# Substitutions in a nanobody against YhgF

The target is the protein YhgF from Bacillota, possibly a single domain of it: MRPERDPRDELPAPLLKKDVLQLEDLKSGMELQGTVRNVVDFGAFVDIGVKQDGLVHISKLTKRFVKHPLDIVSVGDIVTVWVDSVDKQKGRVSLTMLPPGE

The starting nanobody, numbered sequentially along its chain, is: EVQLVESGGGLVQPGGSLRLSCAASGVTGIIDDMGWFRQAPGKGREFVATHANIGGGGRTNYADSVKGRFTISRDNAGNSVYLQMNSLRAEDTAVYYCLFVLRDPSRGDVFGAYWGQGTQVTVSS

Here is the predicted structure of the unmutated complex.
């Protein structure tokens, strides 16, 4: 199926204002940029442009041992994440900062 | 299906106390971490208290704004989480959301955050 991202003519901006990422667009393995909104003992919550922030669990920040997620990320950081899973009915997004295998 | 039921919110005067409860049902994975977040009108959701079970040790942490006034706890079975809120202030007014983080080992240790629907806490004279 053809992706929706086609180059566009110079359309009026109001016709494009709702082209934000939706939950139904997400697939496992998808690479995204996101903003860290909260950092807690067990992980970071990252805003990827959907209604609810996704969780990057502490085990998904890096492959090495991490004492606290603040050692790796801080609130306001722009981070690269990949979608681990999506529960579209509950609006839950699980994220990883571990790149997919080679 | 995982369902979270929050209770215990309400209207209280400054200096008062409330106890929030959240129970999980329909759990098909392992409950690892729990917490409470809150969201005041027009603001982002902010962390309040967490009970992390990383490495099996269990640790509690609190936002600086609530430290010493709020206490997170869980029952022995681990399917319920509580927030005792003392010395409440007007700035504690928010919708409070419980959080459960489930680990699904059948899918390579995917961690999912499950949120309750929220319970309103209003601190007003």
């Amino acid at each position: 199926m053809r992706p929706e991202r086609d180059p566009r003519d110079e359309l009026p901006a109001p016709l494009l204002k709702k082209d934000v990422l939706q939950l139904e667009d997400l697939k496992s393995g998808m690479e995204l940029q996101g903003t860290v909104r909260n950092v807690v003992d067990f992980g970071a919550f990252v805003d990827i442009g959907v209604k609810q922030d996704g969780l990057v669990h502490i085990s998904k920040l890096t492959k090495r041992f991490v004492k606290h997620p603040l050692d790796i990320v801080s609130v306001g950081d722009i981070v690269t994440v990949w979608v681990d899973s999506v529960d579209k009915q509950k609006g839950r997004v699980s994220l990883t900062m571990l790149p997919p295998g080679e | 299906e995982v369902q979270l039921v929050e209770s215990g919110g309400g209207l209280v005067q400054p200096g008062g106390s409330l106890r929030l409860s959240c129970a999980a049902s329909g759990v098909t994975g392992i409950i690892d971490d729990m917490g409470w977040f809150r969201q005041a009108p027009g603001k982002g959701r902010e962390f309040v208290a967490t009970h992390a079970n990383i490495g099996g040790g269990g640790r509690t942490n609190y936002a600086d704004s609530v430290k010493g006034r709020f206490t997170i706890s869980r029952d022995n079975a681990g399917n319920s989480v509580y927030l005792q809120m003392n010395s409440l202030r007007a700035e504690d007014t928010a919708v409070y959301y419980c959080l459960f983080v489930l680990r699904d080992p059948s899918r390579g240790d995917v961690f999912g955050a499950y949120w309750g629907q929220g319970t309103q806490v209003t601190v007003s004279s």

All structures and outcomes here come from computed predictions of the interface, not from measurements of binding.

## Ile54→Leu/Leu99→Trp/Val110→Arg

Predicted affinity falls sharply, and the mutant has no reliable pose. In the parent, Ile54 of CDR2 rests on target Phe42 and Ile58, Leu99 of CDR3 lies against target Phe42 and Phe45, and Val110 grazes target Asp84, Ser85 and Ser94. Tryptophan may be too bulky between those phenylalanines, though any of the substitutions could be responsible.

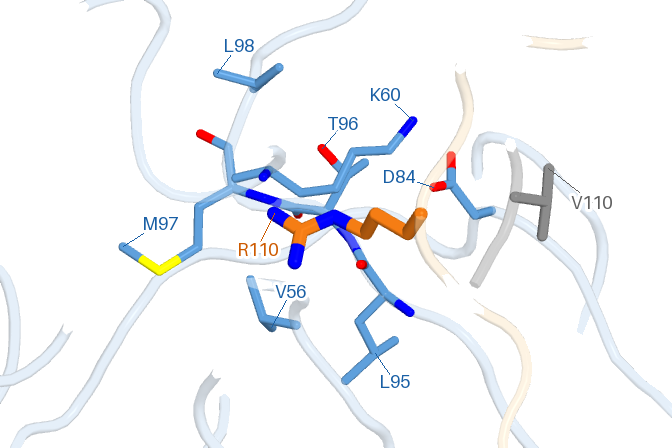
Val110→Arg overlaid on the parent's pose with target Lys60, Asp84 and Leu95, the old side chain in gray, the new in orange and the target in blue. Dashes in these pictures mark polar contacts in a single prediction; the text counts only contacts that most of the models share.

## Asp33→Met/Asp109→Thr/Gly112→Thr

This combination is predicted to be severely damaging, with no dependable placement on the target. The parent's Asp33, in CDR1, sits against target Phe42. In CDR3, Asp109 brushes target Lys60, and Gly112 skims target Arg92 and Ser94. Losing a negative charge near the lysine could matter, as could a branched side chain where glycine left room.

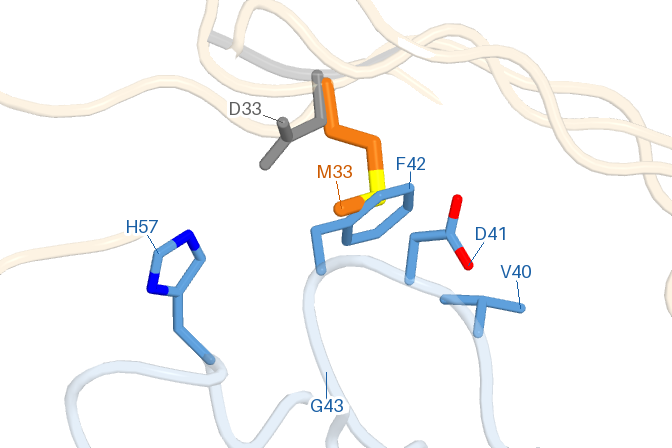
Asp33→Met overlaid on the parent's pose with target Asp41, Phe42 and His57.

## Asp32→Ser/Thr50→Glu/Phe111→Gln

By the model, this mutant is far less likely to bind, and its position is uncertain. Asp32 has no persistent contact in the parent, but Thr50 of CDR2 meets target Val40 and Phe42, where a carboxylate would probably be costly to bury. Phe111 of CDR3 lies against target His57 and Lys60, with its backbone hydrogen-bonded to Ser94. Glutamine could keep that bond but lacks the flat aromatic face.

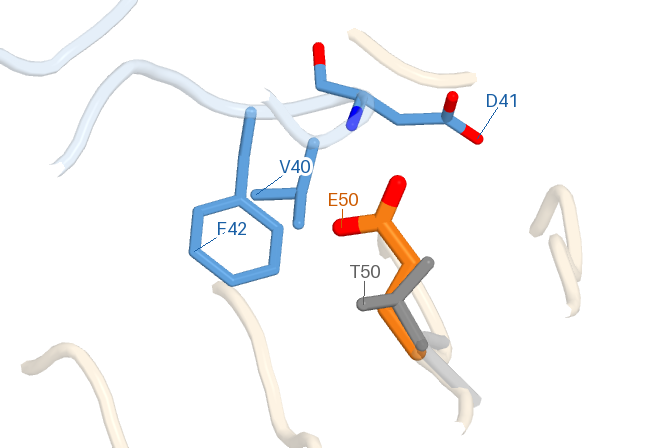
Thr50→Glu overlaid on the parent's pose with target Val40, Asp41 and Phe42.

## Asp33→Gly/Thr50→His/Ala113→Ser

Predicted affinity falls, and no trustworthy pose emerges. Glycine removes the side chain that met target Phe42, while histidine brings a larger ring to the spot beside target Val40 and Phe42. Serine adds a hydroxyl where Ala113 of CDR3 touched target Leu55. Each could plausibly spoil a nonpolar contact.

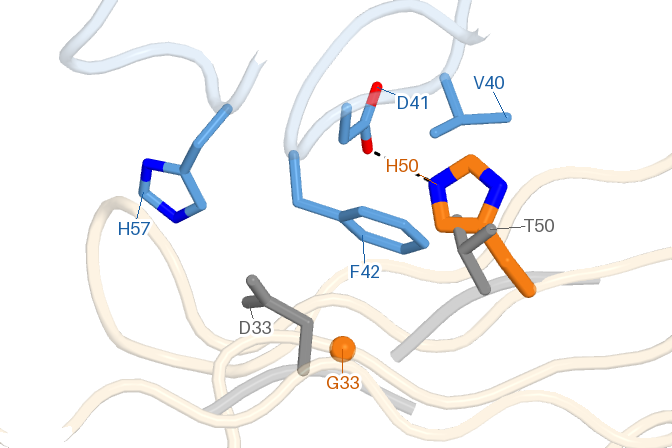
Thr50→His and Asp33→Gly with target Val40, Asp41, Phe42 and His57.

## Arg107→Tyr/Tyr114→Leu

The pair is predicted to be highly damaging and leaves the binding mode unresolved. In the parent's CDR3, Arg107 only grazes target Ser85, whereas Tyr114 both leans on target Arg92 and hydrogen-bonds to it. Leucine has neither the ring nor the hydroxyl, making it the likelier cause.

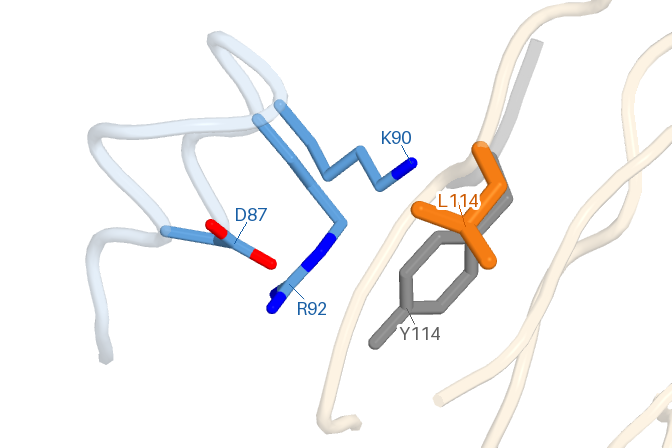
Tyr114→Leu overlaid on the parent's pose with target Asp87, Lys90 and Arg92.

## Asp32→Asn/Met34→Val/Ala113→Pro

Predicted affinity rises, and this mutant becomes the parent. Pro113 keeps the contact with target Leu55, and its ring may steady CDR3 while preserving a nonpolar surface. In CDR1, Asn32 now brushes target His57, and Val34 touches target Phe42 as lightly as methionine did.

The binder's Ala52, Ile54 and Arg59 also settle against target Asp41. In exchange, packing is lost between its Phe37 and target Asn38, its Asn61 and target Asp41, and its Val101 and target Leu55. No single substitution can be credited with the gain.

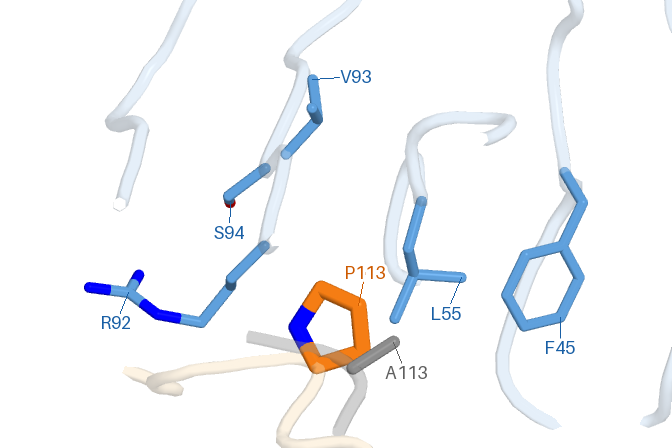
Ala113→Pro with target Phe45, Leu55, Arg92 and Ser94.

## Ile54→His/Arg59→Lys/Val110→Asn

The model makes this mutant less likely to bind. Position 54 leaves target Asp41 for His57 and Ile58, and Lys59 in CDR2 only grazes the Asp41 that arginine lay against. Asn110 keeps valine's contact with target His57 and adds a hydrogen bond to Ser59, while the binder's Asp109 gains a salt bridge to target Lys60. The contacts do not readily explain the decline, since several look like gains.

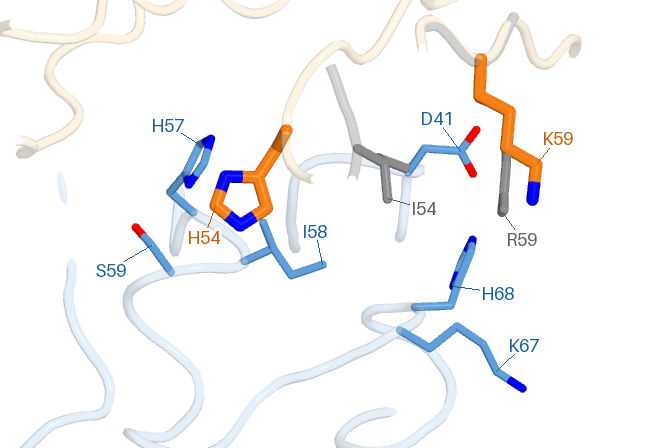
Ile54→His and Arg59→Lys with target Asp41, His57 and Ile58.

## Asn32→Asp/Ala52→Lys/Leu99→Phe

Here predicted affinity drops steeply, with no credible pose. The parent's Ala52, in CDR2, fits against target Asp41 and Phe42. Lysine might pair with the aspartate, but it needs much more room. Phe99 again puts an aromatic ring where leucine meets target Phe42 and Phe45, and Asp32 restores a charge near target His57. Crowding around Phe42 is one possible explanation.

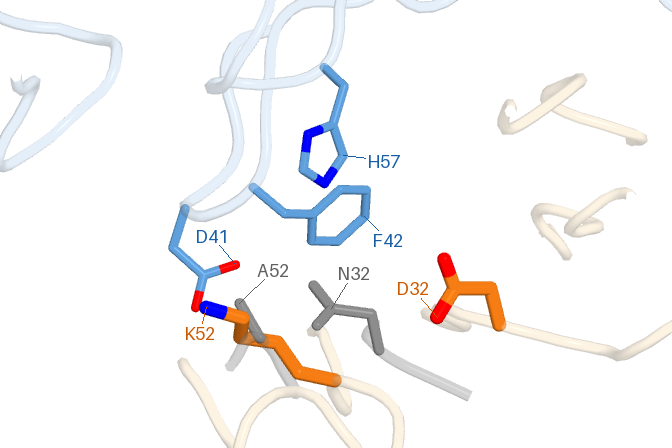
Ala52→Lys and Asn32→Asp with target Asp41, Phe42 and His57.

## Asn32→Asp/Phe111→Tyr/Pro113→Ala

These substitutions are predicted to be very damaging, and the mutant cannot be placed reliably. The reversions remove the asparagine beside target His57 and the proline on target Leu55, which may undo the earlier gain. Phe111 has no persistent contact in this parent, so the contacts say little about the effect of tyrosine's added hydroxyl.

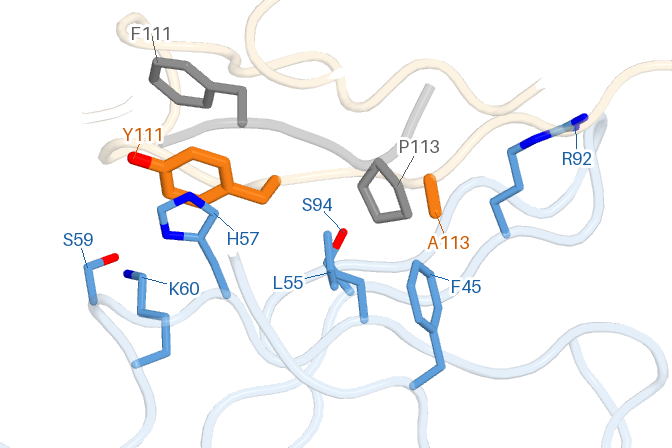
Pro113→Ala and Phe111→Tyr with target Leu55, His57, Lys60 and Ser94.

## Ile54→Phe/Arg59→Phe/Arg103→Gly

Predicted affinity falls a long way, and the nanobody shifts on the target. Phe54 loses isoleucine's contact with target Asp41. Phe59 still lies against that residue but cannot complement its charge. Position 103 of CDR3 makes no lasting contact either way, although glycine could loosen the loop. The binder's Ala52 also leaves target Asp41, and its Leu99 leaves target Phe45, suggesting a disturbance that reaches the hydrophobic center.

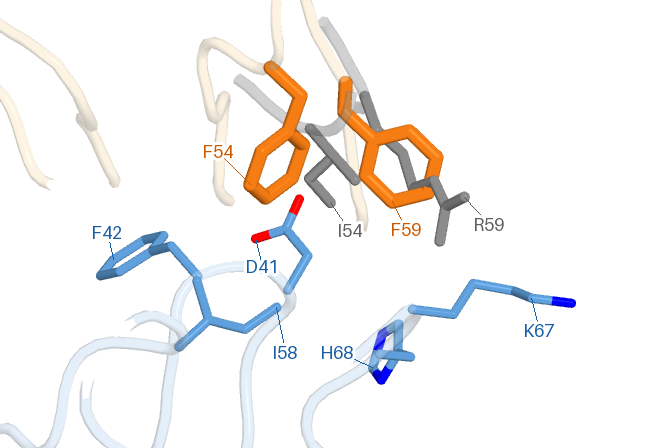
Arg59→Phe and Ile54→Phe with target Asp41, Phe42 and Ile58.

## Thr50→Phe/Ala52→Val/Val110→Ile

This mutant is much less likely to bind, by the model, and finds no convincing pose. Thr50 and Ala52 both meet target Phe42 in the parent, and enlarging them together may overfill the space along target Val40, Asp41 and Phe42. Ile110 is a modest enlargement of the valine resting on target His57, and its own effect cannot be separated here.

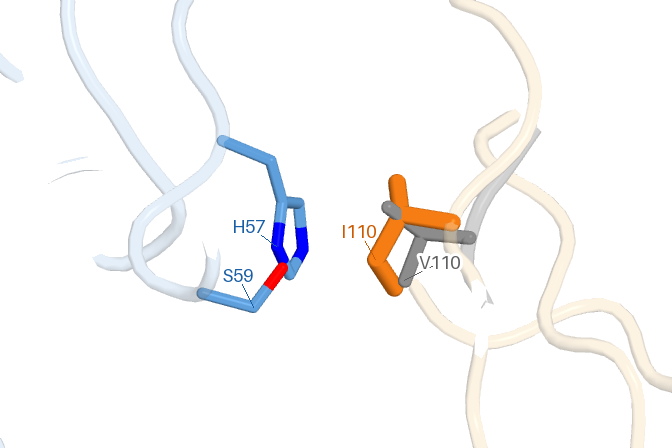
Val110→Ile overlaid on the parent's pose with target His57 and Ser59.

## Arg59→Asn/Gly112→Ser

The pair is predicted to be advantageous and is carried forward. Gly112 bonded to target Ser94 through its backbone, whereas Ser112 makes a side-chain hydrogen bond, and a small hydroxyl seems well suited to this polar spot. Asn59 only brushes target Asp41, so arginine's close contact there appears dispensable.

The binder's Thr50 now hydrogen-bonds to target Asp41 in place of Asn61, and framework Phe37 gains packing on target Asn38 and Val40. Its Ala52 loses contact with target Asp41, and its Val110 with target His57. Either substitution could drive this rearrangement.

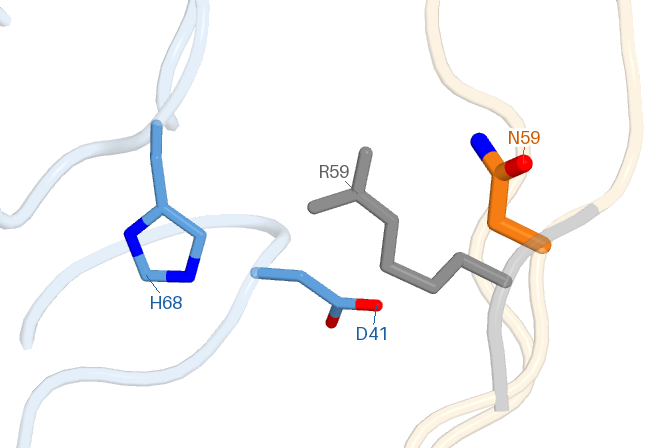
Arg59→Asn with target Asp41 and His68.

## Ile54→Asn/Pro113→Glu/Tyr114→Trp

Predicted affinity is greatly reduced, and the pose is undetermined. The parent's Pro113 lies against target Leu55 and Arg92. Glutamate could in principle pair with the arginine, but it gives up the rigid ring and brings charge next to the leucine. Trp114 also changes the aromatic contact with target Arg92, and Asn54 replaces the isoleucine on target Asp41, so the cost may be shared.

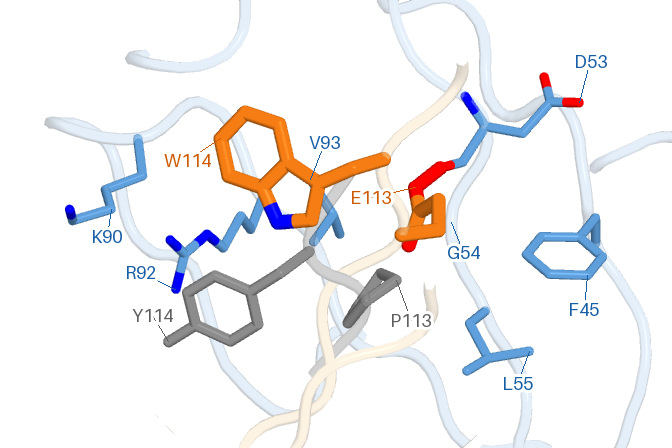
Pro113→Glu and Tyr114→Trp with target Phe45, Leu55, Lys90 and Arg92.

## Asp33→Ser/Thr50→Lys/Phe111→His

The prediction is of heavy damage, without a stable binding mode. In this parent, Asp33 touches target Phe42 and hydrogen-bonds to His57, which serine may be too short to reach. Lys50 puts a long, charged chain where threonine fits against target Val40 and Phe42 and bonds to Asp41. Phe111 is back on target His57 and Lys60, and histidine would offer them a smaller, more polar ring.

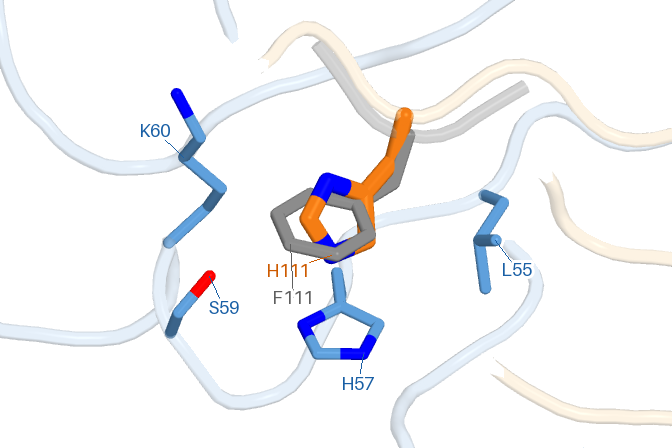
Phe111→His overlaid on the parent's pose with target Leu55, His57 and Lys60.

## Asp109→Lys/Pro113→Asp

By the model, binding becomes far less likely, with no reliable pose to inspect. The parent's Asp109 makes a backbone hydrogen bond to target Lys60, so a lysine here could repel its partner. Asp113 again places a carboxylate by target Leu55, and nearby Arg92 may not compensate.

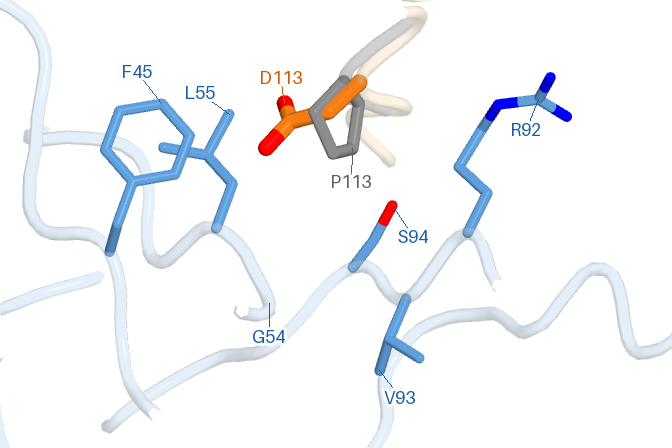
Pro113→Asp overlaid on the parent's pose with target Phe45, Leu55 and Arg92.

## Gly29→Asp/Pro105→Val/Val110→Ile

Predicted affinity rises, and these substitutions are kept. Val110 only skimmed target Asp84, Ser85 and Ser94, whereas the longer Ile110 rests against Asp84 and Ser85. Position 29 in CDR1 and position 105 in CDR3 make no lasting contact before or after. Isoleucine is therefore the most direct explanation, though the others could affect loop shape. Its earlier appearance in a poor mutant came with a different parent and enlargements at positions 50 and 52.

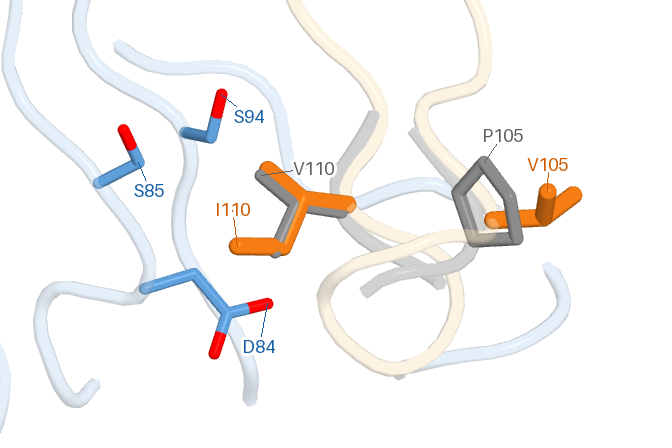
Val110→Ile and Pro105→Val with target Asp84, Ser85 and Ser94.

## The final design

This last mutant is the best overall, with a confidently modelled interface and a far better prediction of binding than the start. It carries Gly29→Asp/Asp32→Asn/Met34→Val/Arg59→Asn/Pro105→Val/Val110→Ile/Gly112→Ser/Ala113→Pro.

Its sequence is: EVQLVESGGGLVQPGGSLRLSCAASGVTDIINDVGWFRQAPGKGREFVATHANIGGGGNTNYADSVKGRFTISRDNAGNSVYLQMNSLRAEDTAVYYCLFVLRDVSRGDIFSPYWGQGTQVTVSS

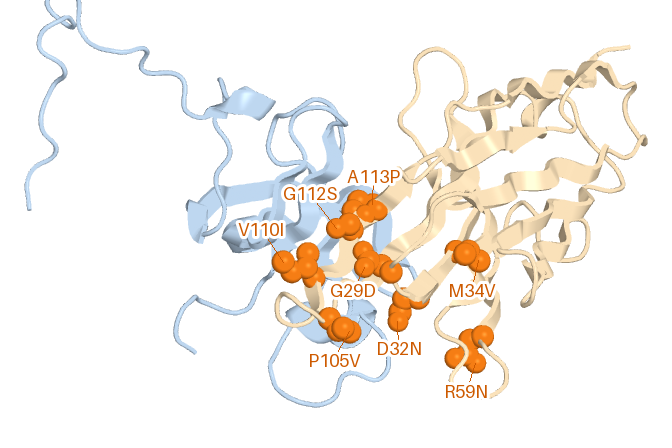
The final complex, with the target in pale blue, the binder in pale orange and side chains that differ from the start as orange spheres.

## What the predictions favor against YhgF

The predictions favor a close, largely nonpolar fit over target Val40, Phe42, Phe45 and Leu55. The binder supplies small side chains at Thr50 and Ala52, aliphatic ones at Leu99 and Val101, and a compact ring at Pro113. Framework Phe37, Phe47 and Trp115 add aromatic packing, and the backbone at Arg45 and Phe47 bonds to target Asn38.

Around that center, the favored design places the aromatic Phe111 on target His57 and Lys60, Tyr114 on target Arg92, and the aliphatic Ile110 on target Asp84 and Ser85. Hydrogen bonds run from the binder's Asp33 to target His57, Arg107 to Ser85, the Asp109 backbone to Lys60, and Ser112 and the Phe111 backbone to Ser94. The binder's Glu1 forms a salt bridge with target Lys90.

The predictions argue against bulk or charge at binder positions 50 and 52, aromatic rings at 99, acids at 113, and replacing Asp33, Ile54, Asp109, Phe111 or Tyr114 with the residues tried. Because every mutant combines substitutions, these preferences are inferences from the patterns across mutants.